# Minibinder designs against acyl-coenzyme A thioesterase THEM4

The target was acyl-coenzyme A thioesterase THEM4 from a Dehalococcoidia bacterium.

Target sequence: MGSEIQPGYRMCFVCGWENPIGLNVTFYSEDGRVRARFTPDERHQGFPGLVHGGILFALLDEVISRAAYLMGDWVLTGRVEVRYVRPARIGEPLDLEGWVERTAGRGYLLAGRLTNPGGETVVEGRGVYVKLPAEFRRRLSARPGALGRPDRPGPAGG

Starting binder sequence: NGWITIYMFQAMGLTWDQFLSLLIGIVEDMLQDMEDNGDDDESQRSFLESALERLKELREEWRRENQ

Structure prediction before any mutation:
């Protein structure tokens, strides 16, 4: 069971491979966890040289929520606790990791963290995520630019 | 060292009360599952119990102010 690219949405701010203002992160399922790597540049900074906290949250929320895809589900964020532990520096790659802590009924307890090159935690979170309702899933599947994979050409249905 | 709690109320055709009730139900189910299976993960239980308490407070406040 090796590393496998997770699907995404073409224009998602975090994972979208065609979003010109997005972060363009590719996420992998590997050994029961979600993993990704992202190297911020000056467009992602808050204070000069440091990554904006909103960018860190977008990355964190995405990697945490994608842990549900390990179970075949997509989710919406409900309530998440976030701790900003250390600043992240522009130009230094971040390792993203997400995992399932518990599943029950209509939701998940999910967690994740971003680490710097020294292996130190930059930001971490844990939260309750809601499985997409069946009607909502059907509506998303019918839209142009629905779920796809970054290693395949073209948008679904244009 | 502090934690920030973020509620991401999303337009799913739910009211704020319905959103909170959905989360409360999910957390209650998780706590029940832990009890039923004898799961003693204190970190998860503490997180879920704290979340449940706060969610119920928010829903009560909302109901009081929006009768």
């Amino acid at each position: 069971m090796g590393s496998e690219i997770q699907p995404g949405y073409r224009m998602c701010f975090v994972c979208g491979w065609e979003n010109p203002i997005g972060l363009n992160v590719t996420f992998y399922s590997e050994d029961g966890r979600v993993r990704a790597r992202f190297t911020p540049d000056e467009r992602h900074q808050g204070f000069p040289g440091l990554v904006h906290g909103g960018i860190l949250f977008a990355l964190l929320d995405e990697v945490i929520s994608r842990a549900a895809y390990l179970m075949g589900d997509w989710v919406l964020t409900g309530r998440v606790e976030v701790r900003y532990v250390r600043p992240a520096r522009i130009g230094e790659p971040l390792d993203l990791e997400g995992w399932v802590e518990r599943t029950a009924g209509r939701g998940y307890l999910l967690a994740g963290r971003l680490t710097n090159p020294g292996g130190e935690t930059v930001v971490e979170g844990r939260g309750v995520y809601v499985k997409l309702p069946a009607e909502f899933r059907r509506r998303l599947s019918a839209r142009p630019g629905a779920l796809g994979r970054p290693d395949r050409p073209g948008p679904a249905g244009g | 060292n502090g934690w920030i709690t973020i509620y991401m109320f999303q337009a799913m055709g739910l009211t704020w009360d319905q959103f909170l009730s959905l989360l409360i139900g999910i957390v209650e189910d998780m706590l029940q599952d832990m009890e039923d299976n004898g799961d003693d993960d204190e970190s998860q239980r503490s997180f879920l119990e704290s979340a449940l308490e706060r969610l119920k407070e928010l829903r009560e406040e909302w109901r009081r102010e929006n009768q």

All structures and outcomes described here were computed, and none rests on a binding measurement.

## 1. Ile4 to His and Arg54 to Gly

Changing the binder's Ile4 to His and Arg54 to Gly decreased predicted affinity relative to the parent, here the starting design. Ile4, in the binder's strand, had formed a backbone hydrogen bond with target Val82 and rested against Tyr84; histidine only grazed both. Position 54, in the second helix, had little contact with target Arg79 before or after. Weaker strand pairing or a glycine-destabilized helix could explain the result.

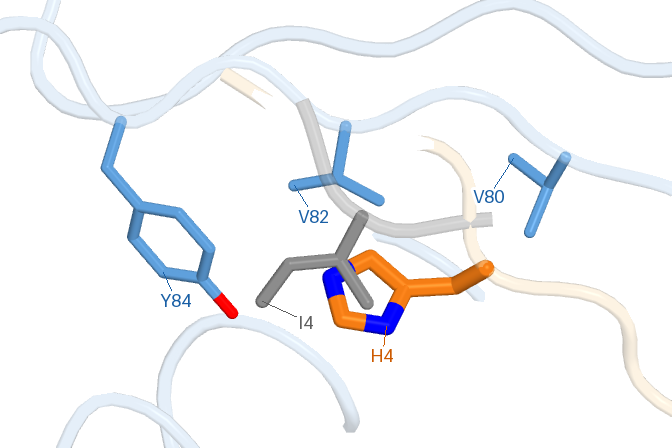
Ile4 to His near target Val80, Val82 and Tyr84, with the old binder laid onto the new pose, the old side chain gray, the new one orange and target residues blue. Only one of the repeated predictions is pictured each time, with dashes for its possible hydrogen bonds; a bond that most other predictions lack is treated as absent in the text.

## 2. Phe47 to Asn

The predicted effect of Phe47 to Asn was negative. From the binder's second helix, the phenyl ring had covered target Glu81, Leu109, Arg126 and Gly127, whereas asparagine merely brushed Arg126. Even charged residues offer nonpolar side-chain stems to a ring, and a short, polar amide probably could not cover that surface.

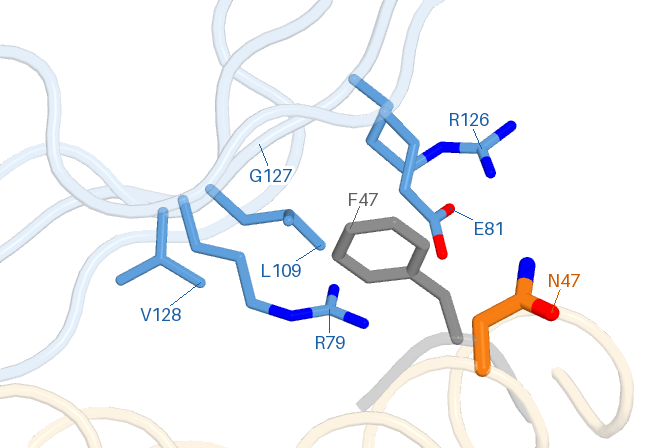
Phe47 to Asn, with target Glu81, Leu109, Arg126 and Gly127.

## 3. Met30 to Trp

Met30 to Trp, in the binder's first helix, was computed to be unfavorable. Tryptophan retained methionine's contacts with target Arg102, Gly107, Tyr108 and Leu109, reached Val128 and hydrogen-bonded to the Ala104 backbone. However, binder Ile26 lost its hold on target Val128 and Val130. The bulky indole may have gained its contacts at the expense of a neighbor's fit.

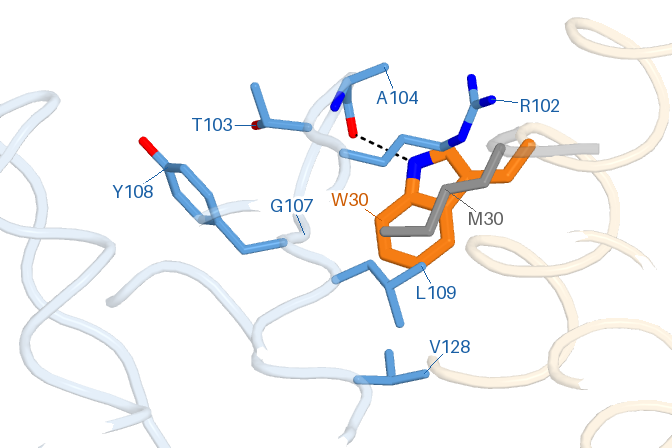
Met30 to Trp, with target Arg102, Ala104, Gly107, Tyr108, Leu109 and Val128.

## 4. Phe47 to Gly

Predicted affinity decreased with Phe47 to Gly. The position no longer made any lasting contact with the target, and binder Ser43 lost its hydrogen bonds to target Arg126. New contacts elsewhere, including a hydrogen bond from the binder's Gly25 backbone to target Arg106, apparently did not compensate for the missing ring. Glycine may also have loosened the helix.

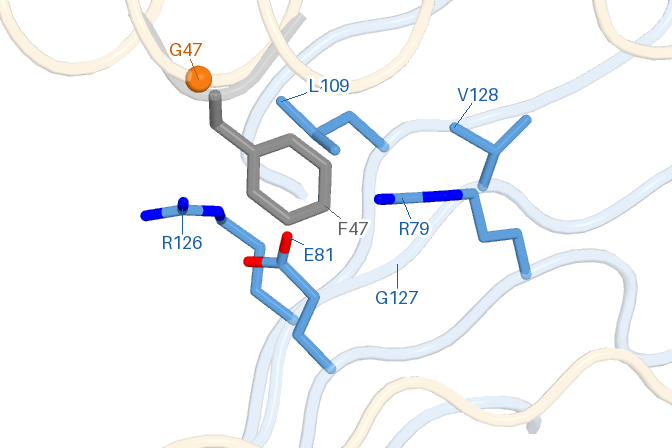
Phe47 to Gly, with target Glu81, Leu109, Arg126 and Gly127.

## 5. Ile4 to Met and Phe47 to Met

Together, Ile4 to Met and Phe47 to Met were predicted to be deleterious. Met4 preserved both the backbone bond to target Val82 and the contact with Tyr84. Met47 still reached target Leu109 and Arg126 but gave up Glu81 and Gly127. This suggested that a flexible hydrophobic chain replaced the flat ring only in part, although the edits were not separated.

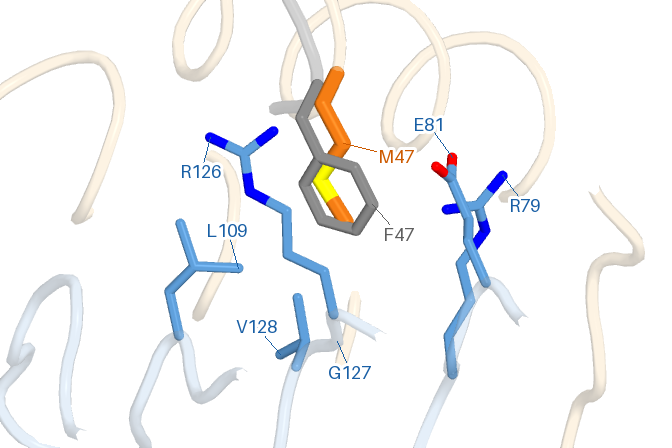
Phe47 to Met, with target Glu81, Leu109, Arg126 and Gly127.

## 6. Ala51 to Phe

Ala51 to Phe was predicted to be severely damaging. Alanine, a turn beyond Phe47 in the binder's second helix, had sat against target Arg79. Phenylalanine kept that contact and added Val128, while binder Leu55 lost contact with Arg79. A plausible reading was that the helix lay too close to the target sheet here to accommodate a ring.

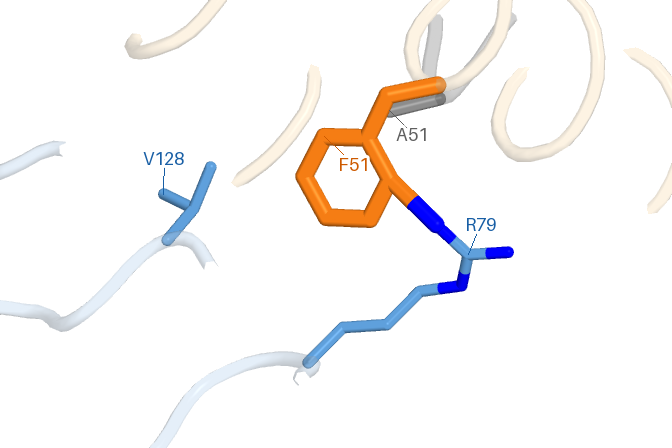
Ala51 to Phe, with target Arg79 and Val128.

## 7. Ile4 to Val and Phe47 to Met

Combining Ile4 to Val with Phe47 to Met had a negative predicted effect. The shorter valine maintained the backbone bond to target Val82 but no longer lay against Tyr84. Met47 again covered only target Leu109 and Arg126. The edit shared with design 5 was the natural suspect, though it was never tested alone.

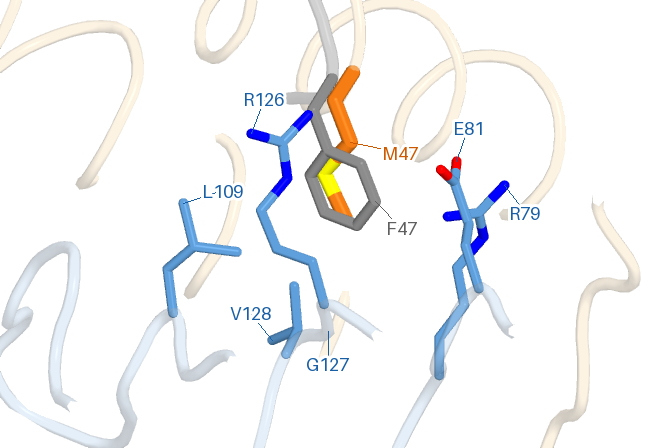
Phe47 to Met, with target Arg79, Glu81, Leu109, Arg126, Gly127 and Val128.

## 8. Ile26 to Thr and Ser43 to Val

The design carrying Ile26 to Thr and Ser43 to Val was computed to be unfavorable. In the first helix, Ile26 had spanned target Arg106, Gly107, Val128 and Val130; the smaller, more polar threonine retained only Gly107 and Val128. In the second, Ser43 had hydrogen-bonded to target Arg126 through both backbone and side chain, and valine, lacking a hydroxyl, scarcely met it. Either loss could have mattered.

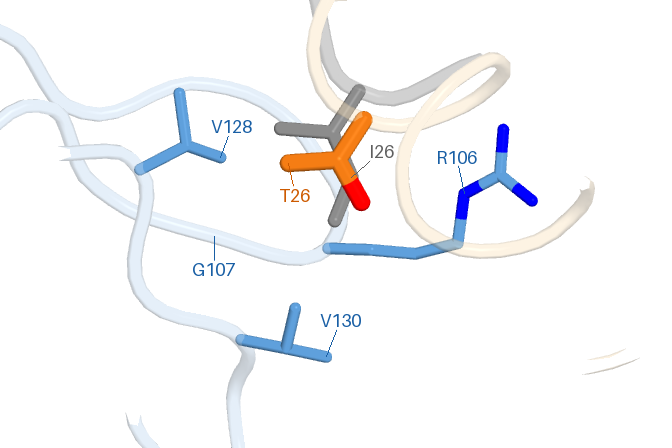
Ile26 to Thr, with target Arg106, Gly107, Val128 and Val130.

## 9. Ile6 to Met

Ile6 to Met decreased predicted affinity. Isoleucine had touched target Phe57 and joined the binder's strand to Val80 through a backbone hydrogen bond. Methionine held neither contact, the binder shifted on the target, and binder Trp3 came away from target Glu81, Arg83 and Glu124. Beta-branched residues favor strands, so isoleucine may have helped keep this segment aligned.

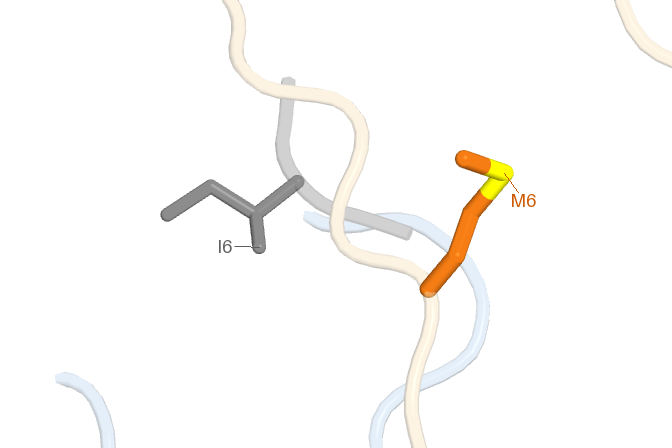
Ile6 to Met, with the old binder laid onto the new pose and no target residue close enough to be drawn.

## 10. Met8 to Gly

Met8 to Gly was predicted to be beneficial, and this design became the parent. In the loop after the binder's strand, glycine surrendered methionine's contacts with target Phe57 and Thr77 but kept the backbone hydrogen bond to Gly78. Binder Asp33 gained contact with target Ala104. The contacts did not readily explain the improvement; glycine may have relieved crowding or backbone strain.

Binder Thr5 also lost contact with target Glu81, as it had in many unfavorable designs, so that contact was a poor guide to outcome.

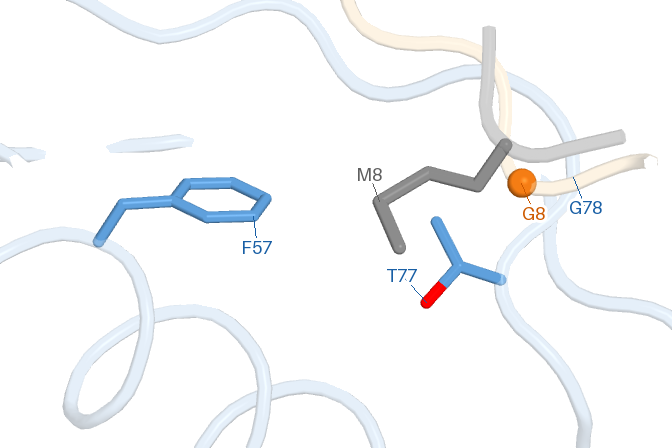
Met8 to Gly, with target Phe57, Thr77 and Gly78.

## 11. Ile26 to Trp and Phe47 to His

Against the new parent, Ile26 to Trp with Phe47 to His brought a large decrease in predicted affinity. Despite its size, Trp26 touched only target Arg106 and Val130, losing Gly107 and Val128. His47 retained target Glu81 and Arg126 but not Leu109 or Gly127. Both helices thus lost nonpolar contacts, probably because the indole fitted poorly, the imidazole was too small and polar, or both.

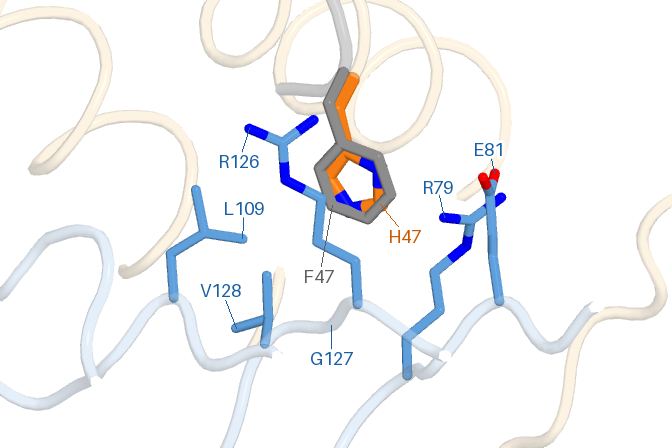
Phe47 to His, with target Glu81, Leu109, Arg126 and Gly127.

## 12. Gly2 to Asn and Met30 to Leu

Predicted affinity increased with Gly2 to Asn and Met30 to Leu, and both edits joined Gly8 in the parent. Position 2 remained only loosely associated with target Val82, Arg83 and Tyr84. Leu30 kept target Arg102 and Tyr108, exchanging Gly107 and Leu109 for Thr103 and Ala104. Binder Asp29 also gained contact with target Ala104, and binder Asp39 added close contact with Arg102.

Compact, helix-favoring leucine may have seated the first helix better, in keeping with tryptophan's poor result there. A contribution from Asn2 could not be excluded.

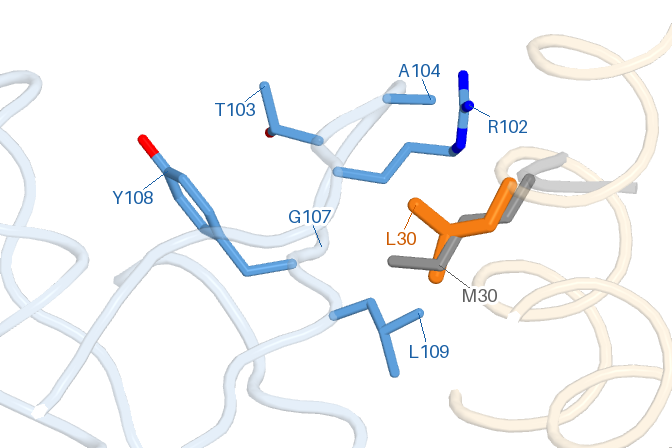
Met30 to Leu, with target Arg102, Thr103, Ala104, Gly107, Tyr108 and Leu109.

## 13. Thr5 to Arg and Leu22 to Phe

Thr5 to Arg together with Leu22 to Phe was predicted to be damaging. In the binder's strand, threonine had lain against target Arg79; arginine formed a salt bridge with Glu81 but brought its positive charge close to Arg79. In the first helix, Phe22 added target Arg106 to leucine's contact with Val130, while binder Asp29 lost target Ala104. Charge repulsion or the larger ring may have outweighed the gains.

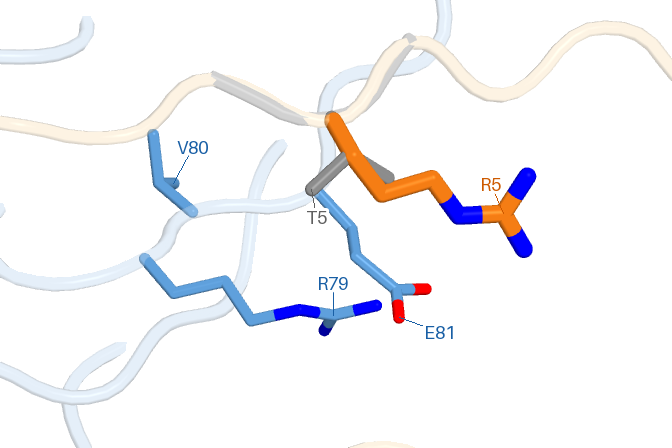
Thr5 to Arg, with target Arg79, Val80 and Glu81.

## 14. Ile26 to Val and Phe47 to Asn

The pairing of Ile26 to Val and Phe47 to Asn was computed to be highly unfavorable. Valine preserved isoleucine's contacts with target Arg106, Gly107, Val128 and Val130, but Asn47 again made only a glancing contact with Arg126. The first helix also lost contacts with target Thr103 and Ala104 while gaining hydrogen bonds to Arg106. Asn47, already unfavorable alone in an earlier parent, probably accounted for part of the decline.

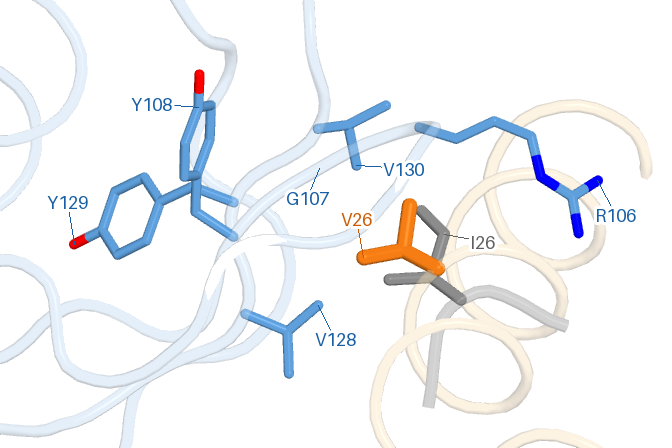
Ile26 to Val, with target Arg106, Gly107, Val128 and Val130.

## 15. Leu23 to Phe

For Leu23 to Phe, the predicted effect was negative. Leucine, in the binder's first helix, had rested on target Gly78, and phenylalanine extended this to Val128, Tyr129 and Val130. Farther along the helix, binder Ile26 lost target Arg106 and binder Asp29 lost target Ala104. The ring may have nudged the helix out of its preferred position.

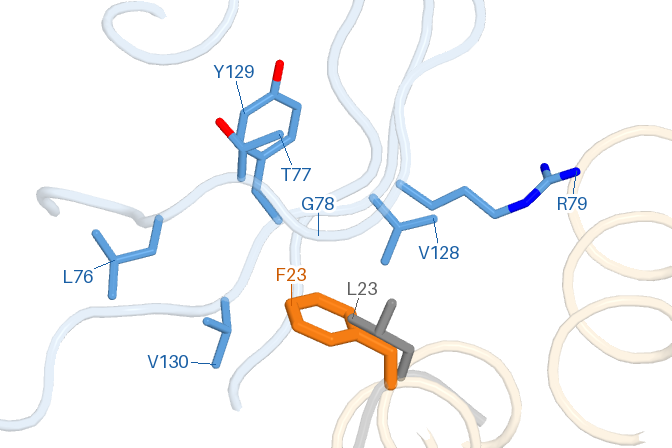
Leu23 to Phe, with target Gly78, Val128, Tyr129 and Val130.

## 16. Leu23 to Phe and Phe47 to Ala

Predicted affinity decreased sharply when Leu23 to Phe was accompanied by Phe47 to Ala. Phe23 made the same expanded contacts as before, and binder Ile26 again lost target Arg106. Ala47 touched only target Arg126, leaving Glu81, Leu109 and Gly127 behind. Since Phe23 alone had cost less in the same parent, the extra penalty pointed to the missing ring at position 47.

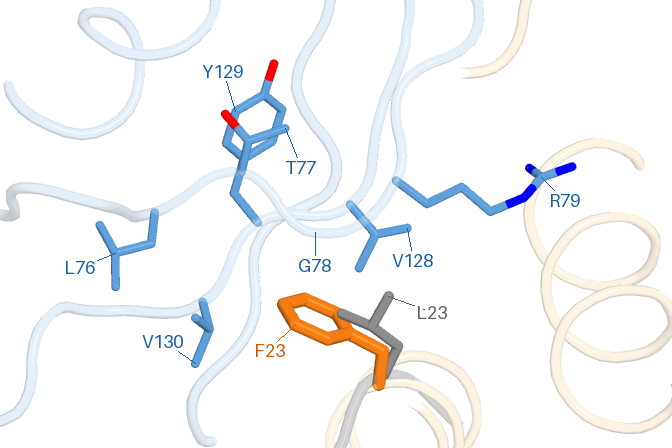
Leu23 to Phe, with target Gly78, Arg79, Val128, Tyr129 and Val130.

## 17. Gln44 to Arg

Gln44 to Arg was predicted to be neutral, and the parent was retained. Glutamine, in the binder's second helix, had hydrogen-bonded to target Arg102 and touched Leu109. Arginine kept the Leu109 contact and formed a salt bridge with Glu101, but also approached the positive Arg102 and Arg126. Attraction and repulsion may have roughly canceled.

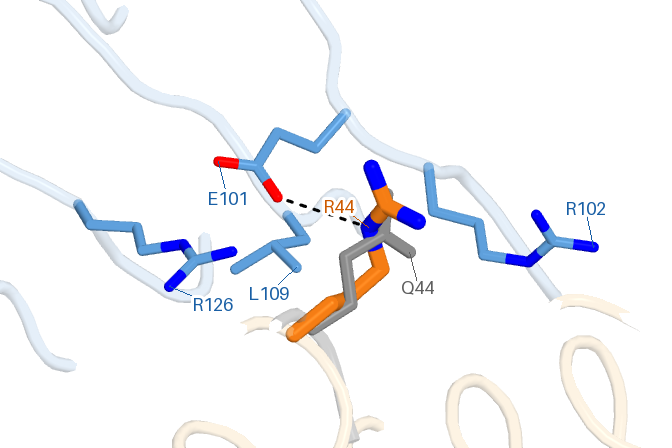
Gln44 to Arg, with target Glu101, Arg102, Leu109 and Arg126.

## 18. Ala11 to Gly and Asp33 to Ser

Ala11 to Gly and Asp33 to Ser were predicted to be tolerated, with essentially no change, and were not carried forward. The binder's loop lost only a faint contact between Ala11 and target Leu76. In the first helix, Ser33 replaced aspartate's salt bridge to target Arg102 with a hydrogen bond and lost Ala104. A neutral polar partner seemed sufficient, perhaps because binder Asp39 still supplied a countercharge.

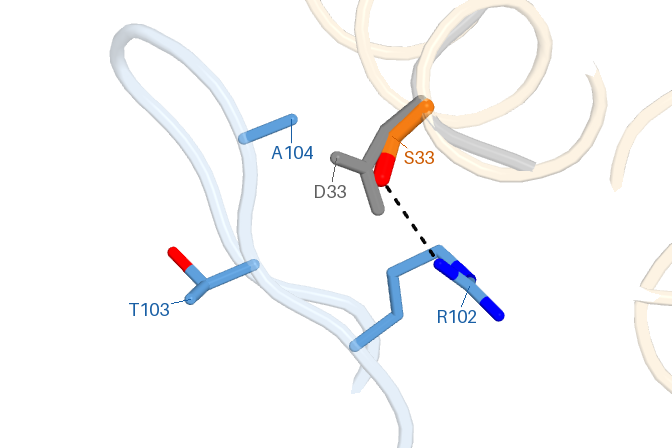
Asp33 to Ser, with target Arg102, Thr103 and Ala104.

## Final design and what the predictions favored

Design 12 was the best overall, carrying Gly2 to Asn, Met8 to Gly and Met30 to Leu. Its predicted affinity was far higher than the starting binder's, and its interface was modeled with confidence.

Final binder sequence: NNWITIYGFQAMGLTWDQFLSLLIGIVEDLLQDMEDNGDDDESQRSFLESALERLKELREEWRRENQ

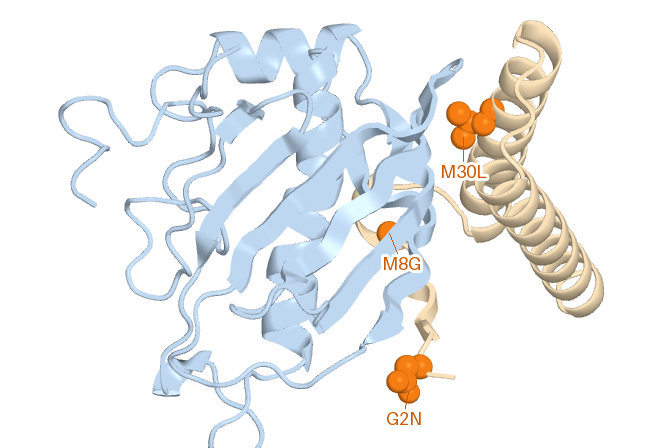
The final complex, with the target pale blue, the binder pale orange and the side chains that differ from the start as orange spheres.

The predictions favored a binder that paired its backbone with target Val82, Val80 and Gly78 through Ile4, Ile6 and Gly8. Beta-branched isoleucine was preferred to methionine at position 6, while position 8 did better without a side chain.

On the helices, the clearest preference was for a large, flat, nonpolar side chain at binder position 47, over target Glu81, Leu109, Arg126 and Gly127; every design that replaced Phe47 fared worse. Medium aliphatic residues suited the first helix: Leu23 over target Gly78, Ile26 over Val128 and Val130, and Leu30 beside Arg102 to Ala104, although the evidence for Ile26 and Leu30 came from paired edits. Binder Ala51, facing target Arg79, appeared to need to stay small.

Polar partners for the target's arginines completed the modeled interface, with binder Asp33, Asp39 and Gln44 at Arg102 and binder Ser43 at Arg126. Designs that added positive charge near the target's arginines brought no predicted gain, even with a new salt bridge. Above all, the predictions argued against removing the ring at binder position 47 or introducing one at 23, 30 or 51, where aromatic side chains reached more of the target yet lowered predicted affinity.